Engineer: What surface does the binder cover? Here are the sequences.

Target: MGPTGWHDSRIACPERKFVNGQPAARGIVKWFNIARGFGFITIDDGPDIFVHYSAIPPNRRVGDFRVLYPGERVEFGIGPGSVDRTQALDIRLLNEG

Starting binder: SMMKKILRKIREIEELYRELMEILEERADKDERFRQLYEDLEFFSSYAIRRIKQEASAEKIDEARLIRFLDGVIDFLKNIYKIVKSMMKEEEQ

In silico complex, binder last:
Amino acid sequence: MGPTGWHDSRIACPERKFVNGQPAARGIVKWFNIARGFGFITIDDGPDIFVHYSAIPPNRRVGDFRVLYPGERVEFGIGPGSVDRTQALDIRLLNEG
Amino acid sequence: SMMKKILRKIREIEELYRELMEILEERADKDERFRQLYEDLEFFSSYAIRRIKQEASAEKIDEARLIRFLDGVIDFLKNIYKIVKSMMKEEEQ
């Protein structure tokens, strides 16, 4: 593997151990309801995790609404959610460039 | 003209929306994934119409911004269409 990809921004992002001081994880978007502003991501080899629209990068939107599509690969921090649950924070789309 | 381009894009959105809704209405009661996409499209179409009316009613219409919004809606609908087609292929399995 030489120094290929001099101008290739499609190279997969390195895995992060933490995101904003929270343990990092990767997963696949299961579904996301645009109107309600939440959805779920299936963690790689793990459970589904809740995601609120505020965790989605602001530039990932149509008009005023942030979006995720089923099947997208994502990286995120696992942080506190409601009462006894966790949620995905600071989502990064993988292989988006 | 920019107005002709805007009207053409609105018609493309209407056609994509109509095609998607026909597919989703047939399947929404049978599969939660189709149900959720159906609800998203109903919500988003209402939002898109409202946003277009607001932009078109402005004292100074920002046509470039409106075109960018319409292109975003078209891209959204095309992505949903790809997902729906993939889900329909799963039904065949």

Analyst: It covers a patch of a cold shock domain-containing protein from Nocardia: strand residues K30 to N33, the adjoining loop from I34 to R36, and loop residues between V62 and P70. The binder faces it with its second and third helices. All structures and binding effects here are computed, and none of these binders has been made or tested.

Engineer: What does A28K do? A28, on the binder's first helix, has no regular contact with the target.

Analyst: It is predicted to be harmless. The lysine makes no lasting contact either, which probably explains the tie. The starting design remains the running best.

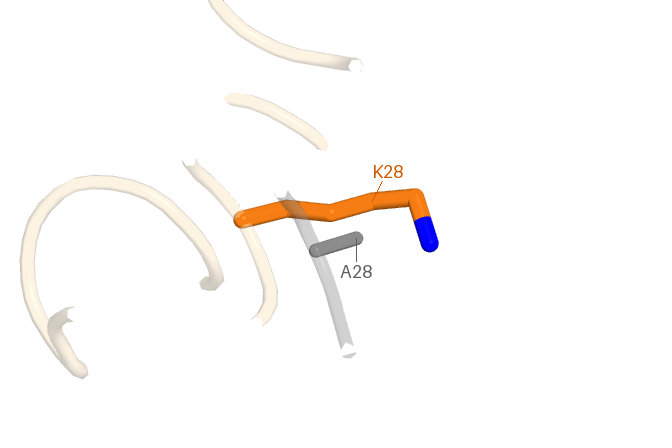
A28K has no target residue near enough to draw; close-ups show the old side chain in gray, the new in orange and target residues in blue. The close-ups each come from a single predicted structure, whose polar contacts are dashed; the text counts only contacts that most of the models share.

Engineer: And F43I+F76Q? F43, on the second helix, rests against target A35 and F65. F76, on the third, meets target I34, V62 and Y69.

Analyst: The pair underperforms in silico and is dropped. No reliable bound arrangement emerges. Losing aromatic surface may be the cause, but I can't separate the mutations.

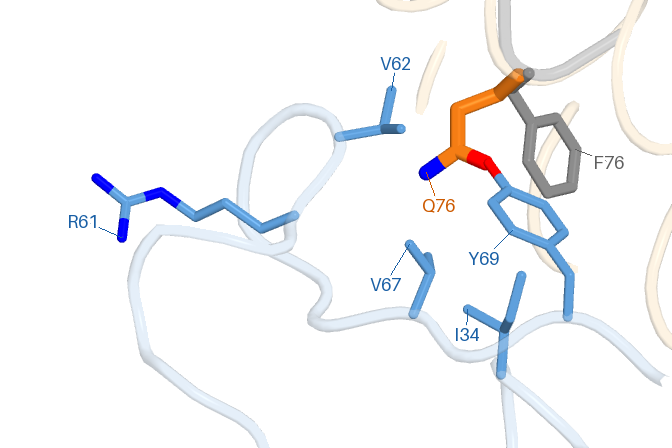
F76Q, overlaid on the earlier pose, with target I34, V62 and Y69.

Engineer: What about D40E? On the second helix, D40 touches target N33 and I34 and hydrogen-bonds to the I34 backbone.

Analyst: It makes no appreciable difference in silico and isn't kept. Glutamate preserves those interactions, and binder F44 picks up target I34. The longer acid seems able to do the same job.

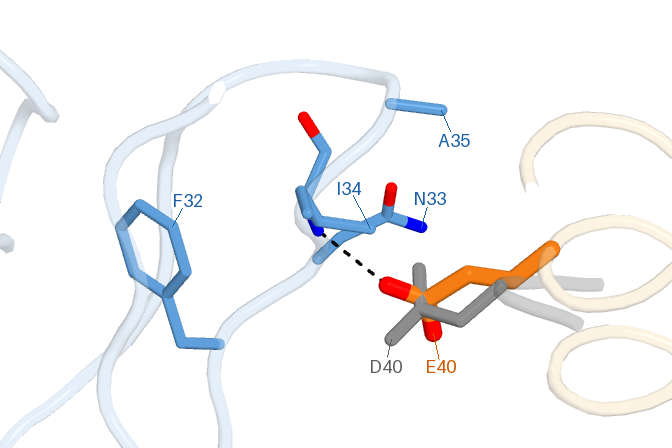
D40E beside target F32, N33, I34 and A35.

Engineer: Suppose F43M replaces the ring lying against target A35 and F65?

Analyst: That is predicted to be harmful, so F43 stays. The binder's placement becomes uncertain. Methionine is hydrophobic but flexible, so I infer that this spot favors a broad, rigid ring.

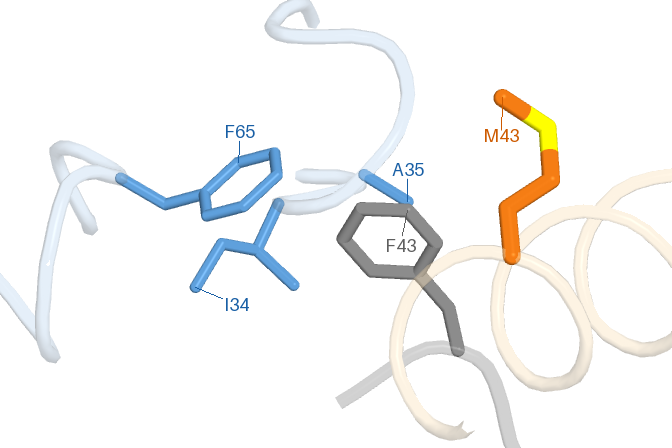
F43M with target I34, A35 and F65.

Engineer: How does Q36E fare? Q36 leans on target W31 from the second helix.

Analyst: It comes out level in silico and isn't adopted. E36 still touches W31 and hydrogen-bonds to target N33. Binder E32 bonds to W31, while binder L37 and F76 reach target P70 and V67, respectively. Extra contacts evidently don't guarantee a better prediction.

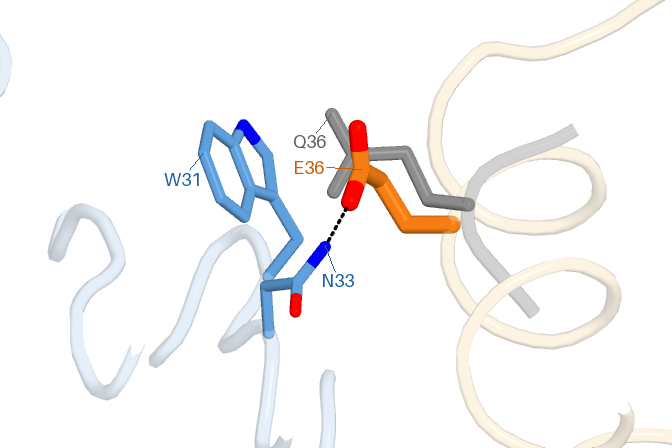
Q36E near target W31 and N33.

Engineer: Take F43M+Y47S. F43 covers target A35 and F65. Y47, a turn further along, lies against target G63, D64 and F65, hydrogen-bonding to D64, including its backbone.

Analyst: This candidate underperforms in silico, with no dependable docking, and is set aside. Serine is probably too short to replace tyrosine, but F43M is unfavorable alone, so the share due to Y47S is unclear.

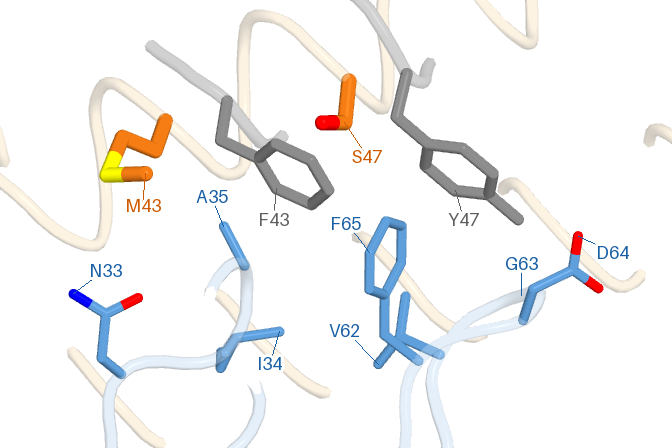
F43M+Y47S with target I34, A35, D64 and F65.

Engineer: What happens with F76K, where the ring spans target I34, V62 and Y69?

Analyst: It outperforms the starting design in silico and becomes the running best. K76 retains only Y69, while binder F43 gains target I34. Binder R35 also comes close to target R36, a pairing of like charges. These contacts don't readily explain the gain.

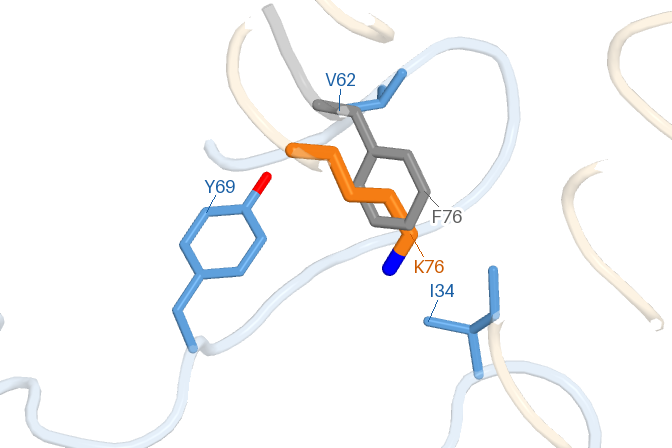
F76K among target I34, V62 and Y69.

Engineer: With K76 in place, what does D40N do? D40 now touches target N33 and bonds to the I34 backbone.

Analyst: Here it is predicted to be harmful and isn't kept. N40 touches target N33 and I34 and bonds to the backbones of F32 and I34. However, binder Y47 loses its packing and hydrogen bonds with target D64, which may outweigh the local gain.

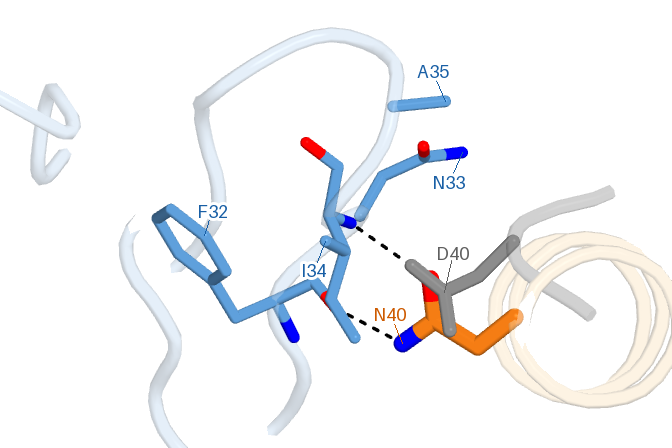
D40N alongside target F32, N33, I34 and A35.

Engineer: Consider Y47K+V73I. Y47 bonds to target D64 and contacts D64 and F65. V73, on the third helix, only grazes target V62.

Analyst: The combination underperforms badly in silico, leaving no trustworthy model of the complex, and is discarded. Lysine could in principle pair with D64, but it lacks tyrosine's ring and hydroxyl. Either mutation could be responsible.

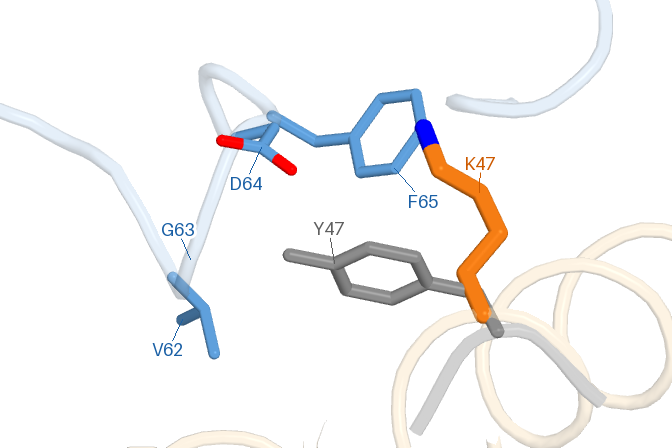
Y47K, superimposed on the earlier pose, with target V62, G63, D64 and F65.

Engineer: And L37M? That second-helix leucine sits against target P70.

Analyst: It is predicted to be very harmful, so L37 stays. The binder has no convincing position on the target. Leucine's branched shape may fit the proline or brace the binder's helices, though the contacts can't tell us which.

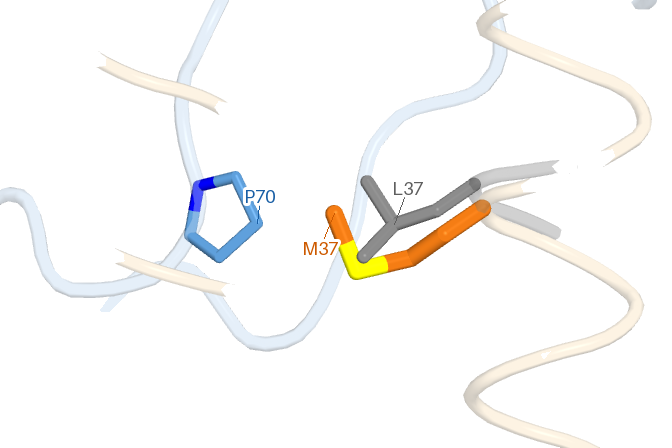
L37M, placed on the earlier pose, with target P70.

Engineer: What about D40N+K76F? D40 touches target N33 and bonds to the I34 backbone, and K76 touches target Y69.

Analyst: It outperforms the running best by a wide margin in silico and takes its place. N40 bonds to the backbones of target F32 and I34, and F76 again spans I34, V62 and Y69. Binder Y47 gains target G63, while binder I80 and I83 gain Y69.

With F76 restored, this is simply the starting design plus D40N, so that mutation accounts for the advantage over the start. Asparagine's amide can both donate and accept hydrogen bonds, which likely suits exposed backbone. Yet it was unfavorable with K76, so its benefit appears to depend on the surroundings.

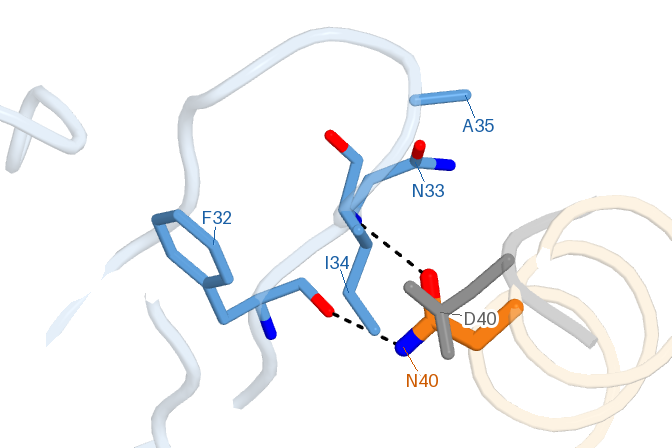
D40N with target F32, N33, I34 and A35.

Engineer: Does G72Q matter? G72, on the third helix, just brushes target V62.

Analyst: It is predicted to be neutral and isn't carried forward. Glutamine bonds to the backbone of target G63, but that may only replace a bond to water.

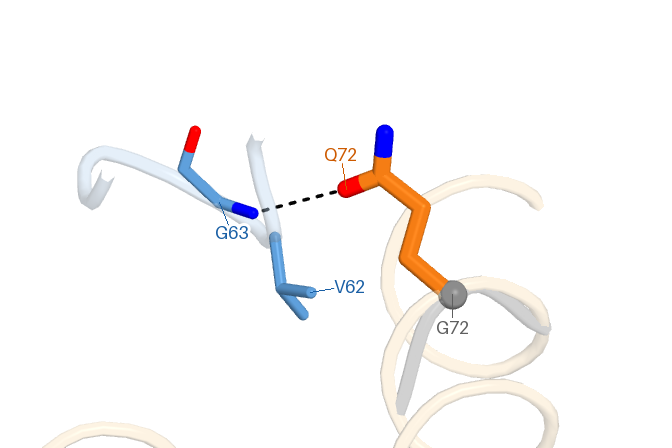
G72Q near target V62 and G63, with the old binder overlaid on the new pose.

Engineer: What if F76W enlarges the ring against target I34, V62 and Y69?

Analyst: The result is essentially unchanged in silico, and F76 stays. Tryptophan keeps the same partners. Binder N79 gains a hydrogen bond to Y69, while binder Y47 loses target G63. There seems to be room for a larger ring, but no net reward.

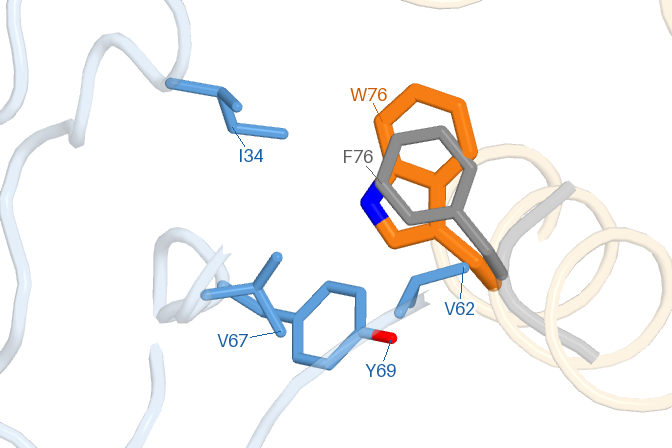
F76W with target I34, V62, V67 and Y69.

Engineer: How about Y47F? The tyrosine contacts target G63, D64 and F65 and hydrogen-bonds to D64.

Analyst: Removing the hydroxyl is predicted to be harmful, so Y47 stays. F47 keeps only F65, and binder F69 loses target G63. The hydroxyl probably holds the ring against this loop.

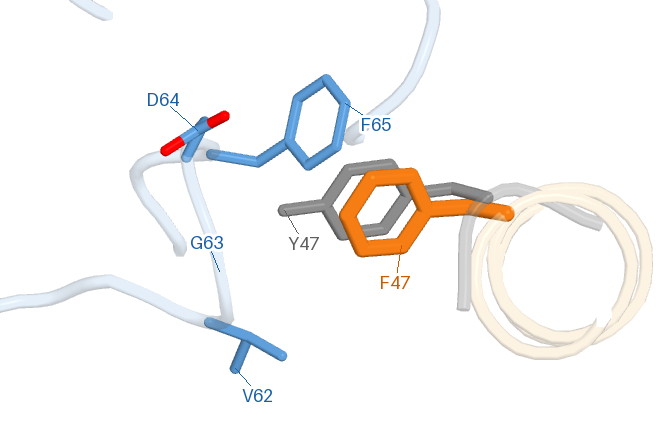
Y47F beside target V62, G63, D64 and F65.

Engineer: Take E39G+R51D, both on the second helix. E39 hydrogen-bonds to target N33 and forms a salt bridge with target R36. R51 skims target G63 and D64.

Analyst: Together they underperform severely in silico and are dropped. Neither new residue holds a contact, binder Y47 loses packing with D64, and binder F69 loses G63. Glycine removes the salt bridge and may loosen the helix, while aspartate could repel D64. I can't apportion the damage.

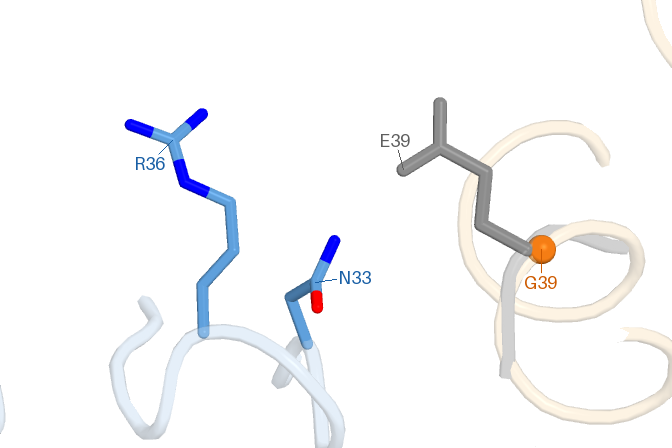
E39G with target N33 and R36.

Engineer: And Y47R, replacing the tyrosine that lies along target G63 to F65 and bonds to D64?

Analyst: It underperforms in silico and isn't kept. Despite its positive charge, arginine makes no salt bridge with D64 and touches only F65. Binder F69 again loses G63. This loop seems to need the ring and hydroxyl together.

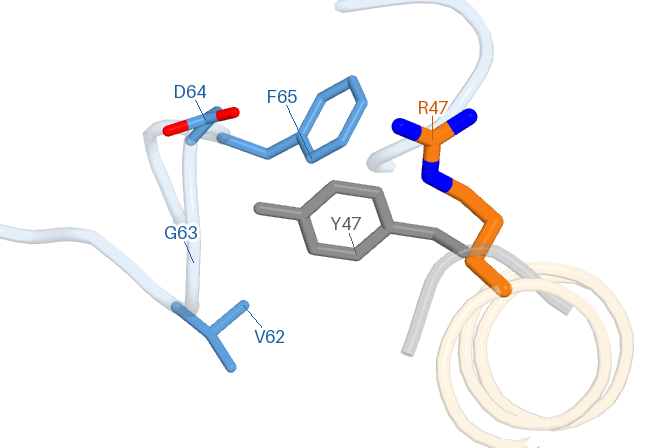
Y47R with target V62, G63, D64 and F65.

Engineer: What does N40L do? N40 touches target N33 and I34 and bonds to the F32 and I34 backbones.

Analyst: It is predicted to be strongly harmful, so N40 stays. The bound arrangement is no longer well defined. Leucine is similar in size but its side chain can't hydrogen-bond, so it would probably leave the target's backbone unsatisfied.

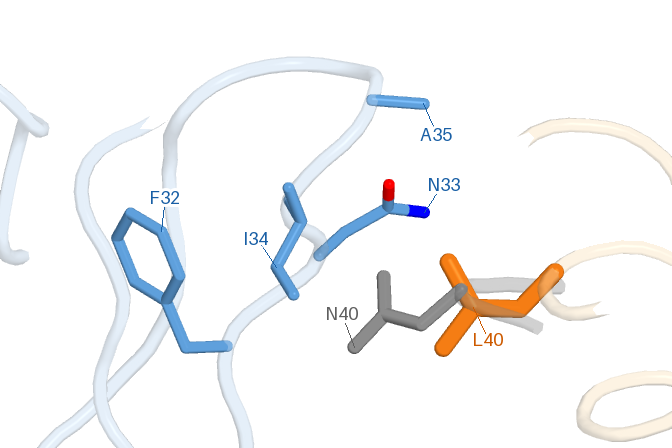
N40L next to target F32, N33, I34 and A35.

Engineer: How does F44I fare? F44 rests on target V62 from the second helix.

Analyst: This candidate outperforms in silico and becomes the running best. I44 contacts both I34 and V62 of the target, although binder Y47 loses some packing with D64. The compact, branched side chain may nestle better between those aliphatic residues.

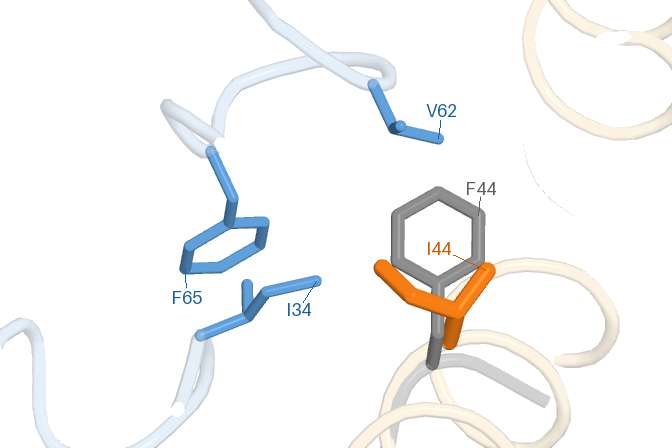
F44I among target I34, V62 and F65.

Engineer: With I44 present, what about G72Q? The glycine still only grazes target V62.

Analyst: Again it is predicted to be harmless, with no clear benefit, and isn't adopted. Q72 touches V62 and bonds to the target's G63 backbone, but these additions appear dispensable.

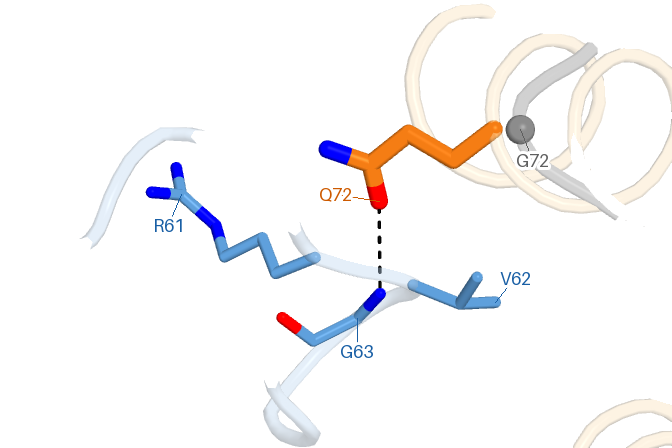
G72Q with target R61, V62 and G63.

Engineer: Which design is best overall?

Analyst: The starting binder with D40N+F44I. It far outperforms the start in silico, and its interface is predicted with confidence.

Its sequence: SMMKKILRKIREIEELYRELMEILEERADKDERFRQLYENLEFISSYAIRRIKQEASAEKIDEARLIRFLDGVIDFLKNIYKIVKSMMKEEEQ

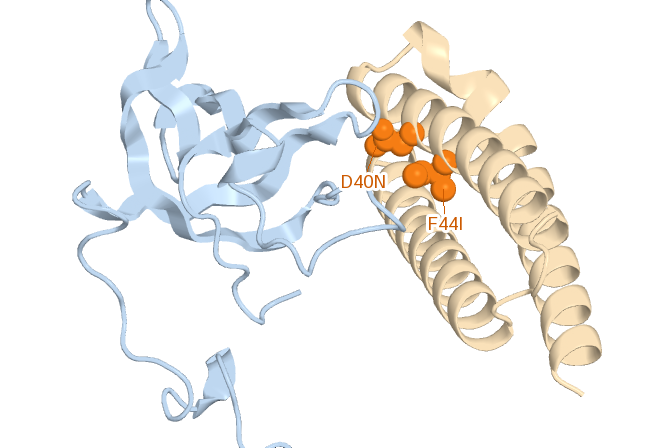
The final complex, with the target pale blue, the binder pale orange and side chains differing from the start as orange spheres.

Engineer: So what does this target want from a binder?

Analyst: The predictions favor precise hydrogen bonding amid hydrophobic packing. Binder position 40 needs a polar side chain for the target's F32 and I34 backbone, preferably asparagine when F76 is present. Position 47 favors tyrosine, bonding to target D64 and lying against F65. Phenylalanine suits position 43, over target I34, A35 and F65; isoleucine suits 44, against I34 and V62; and leucine suits 37, against P70.

Binder position 76 is more flexible. Phenylalanine or tryptophan covers target I34, V62 and Y69, while lysine helps only with D40 among the combinations tried. Binder N79, I80 and I83 also contact Y69, and binder E32, Q36 and E39 supply polar contacts around target W31 and N33.

The predictions argue against leucine at 40, methionine at 37 or 43, replacing Y47, and combining E39G with R51D. They give little reward for extra contacts at 36 or 72, and they favor judging each mutation alongside the residues already in place.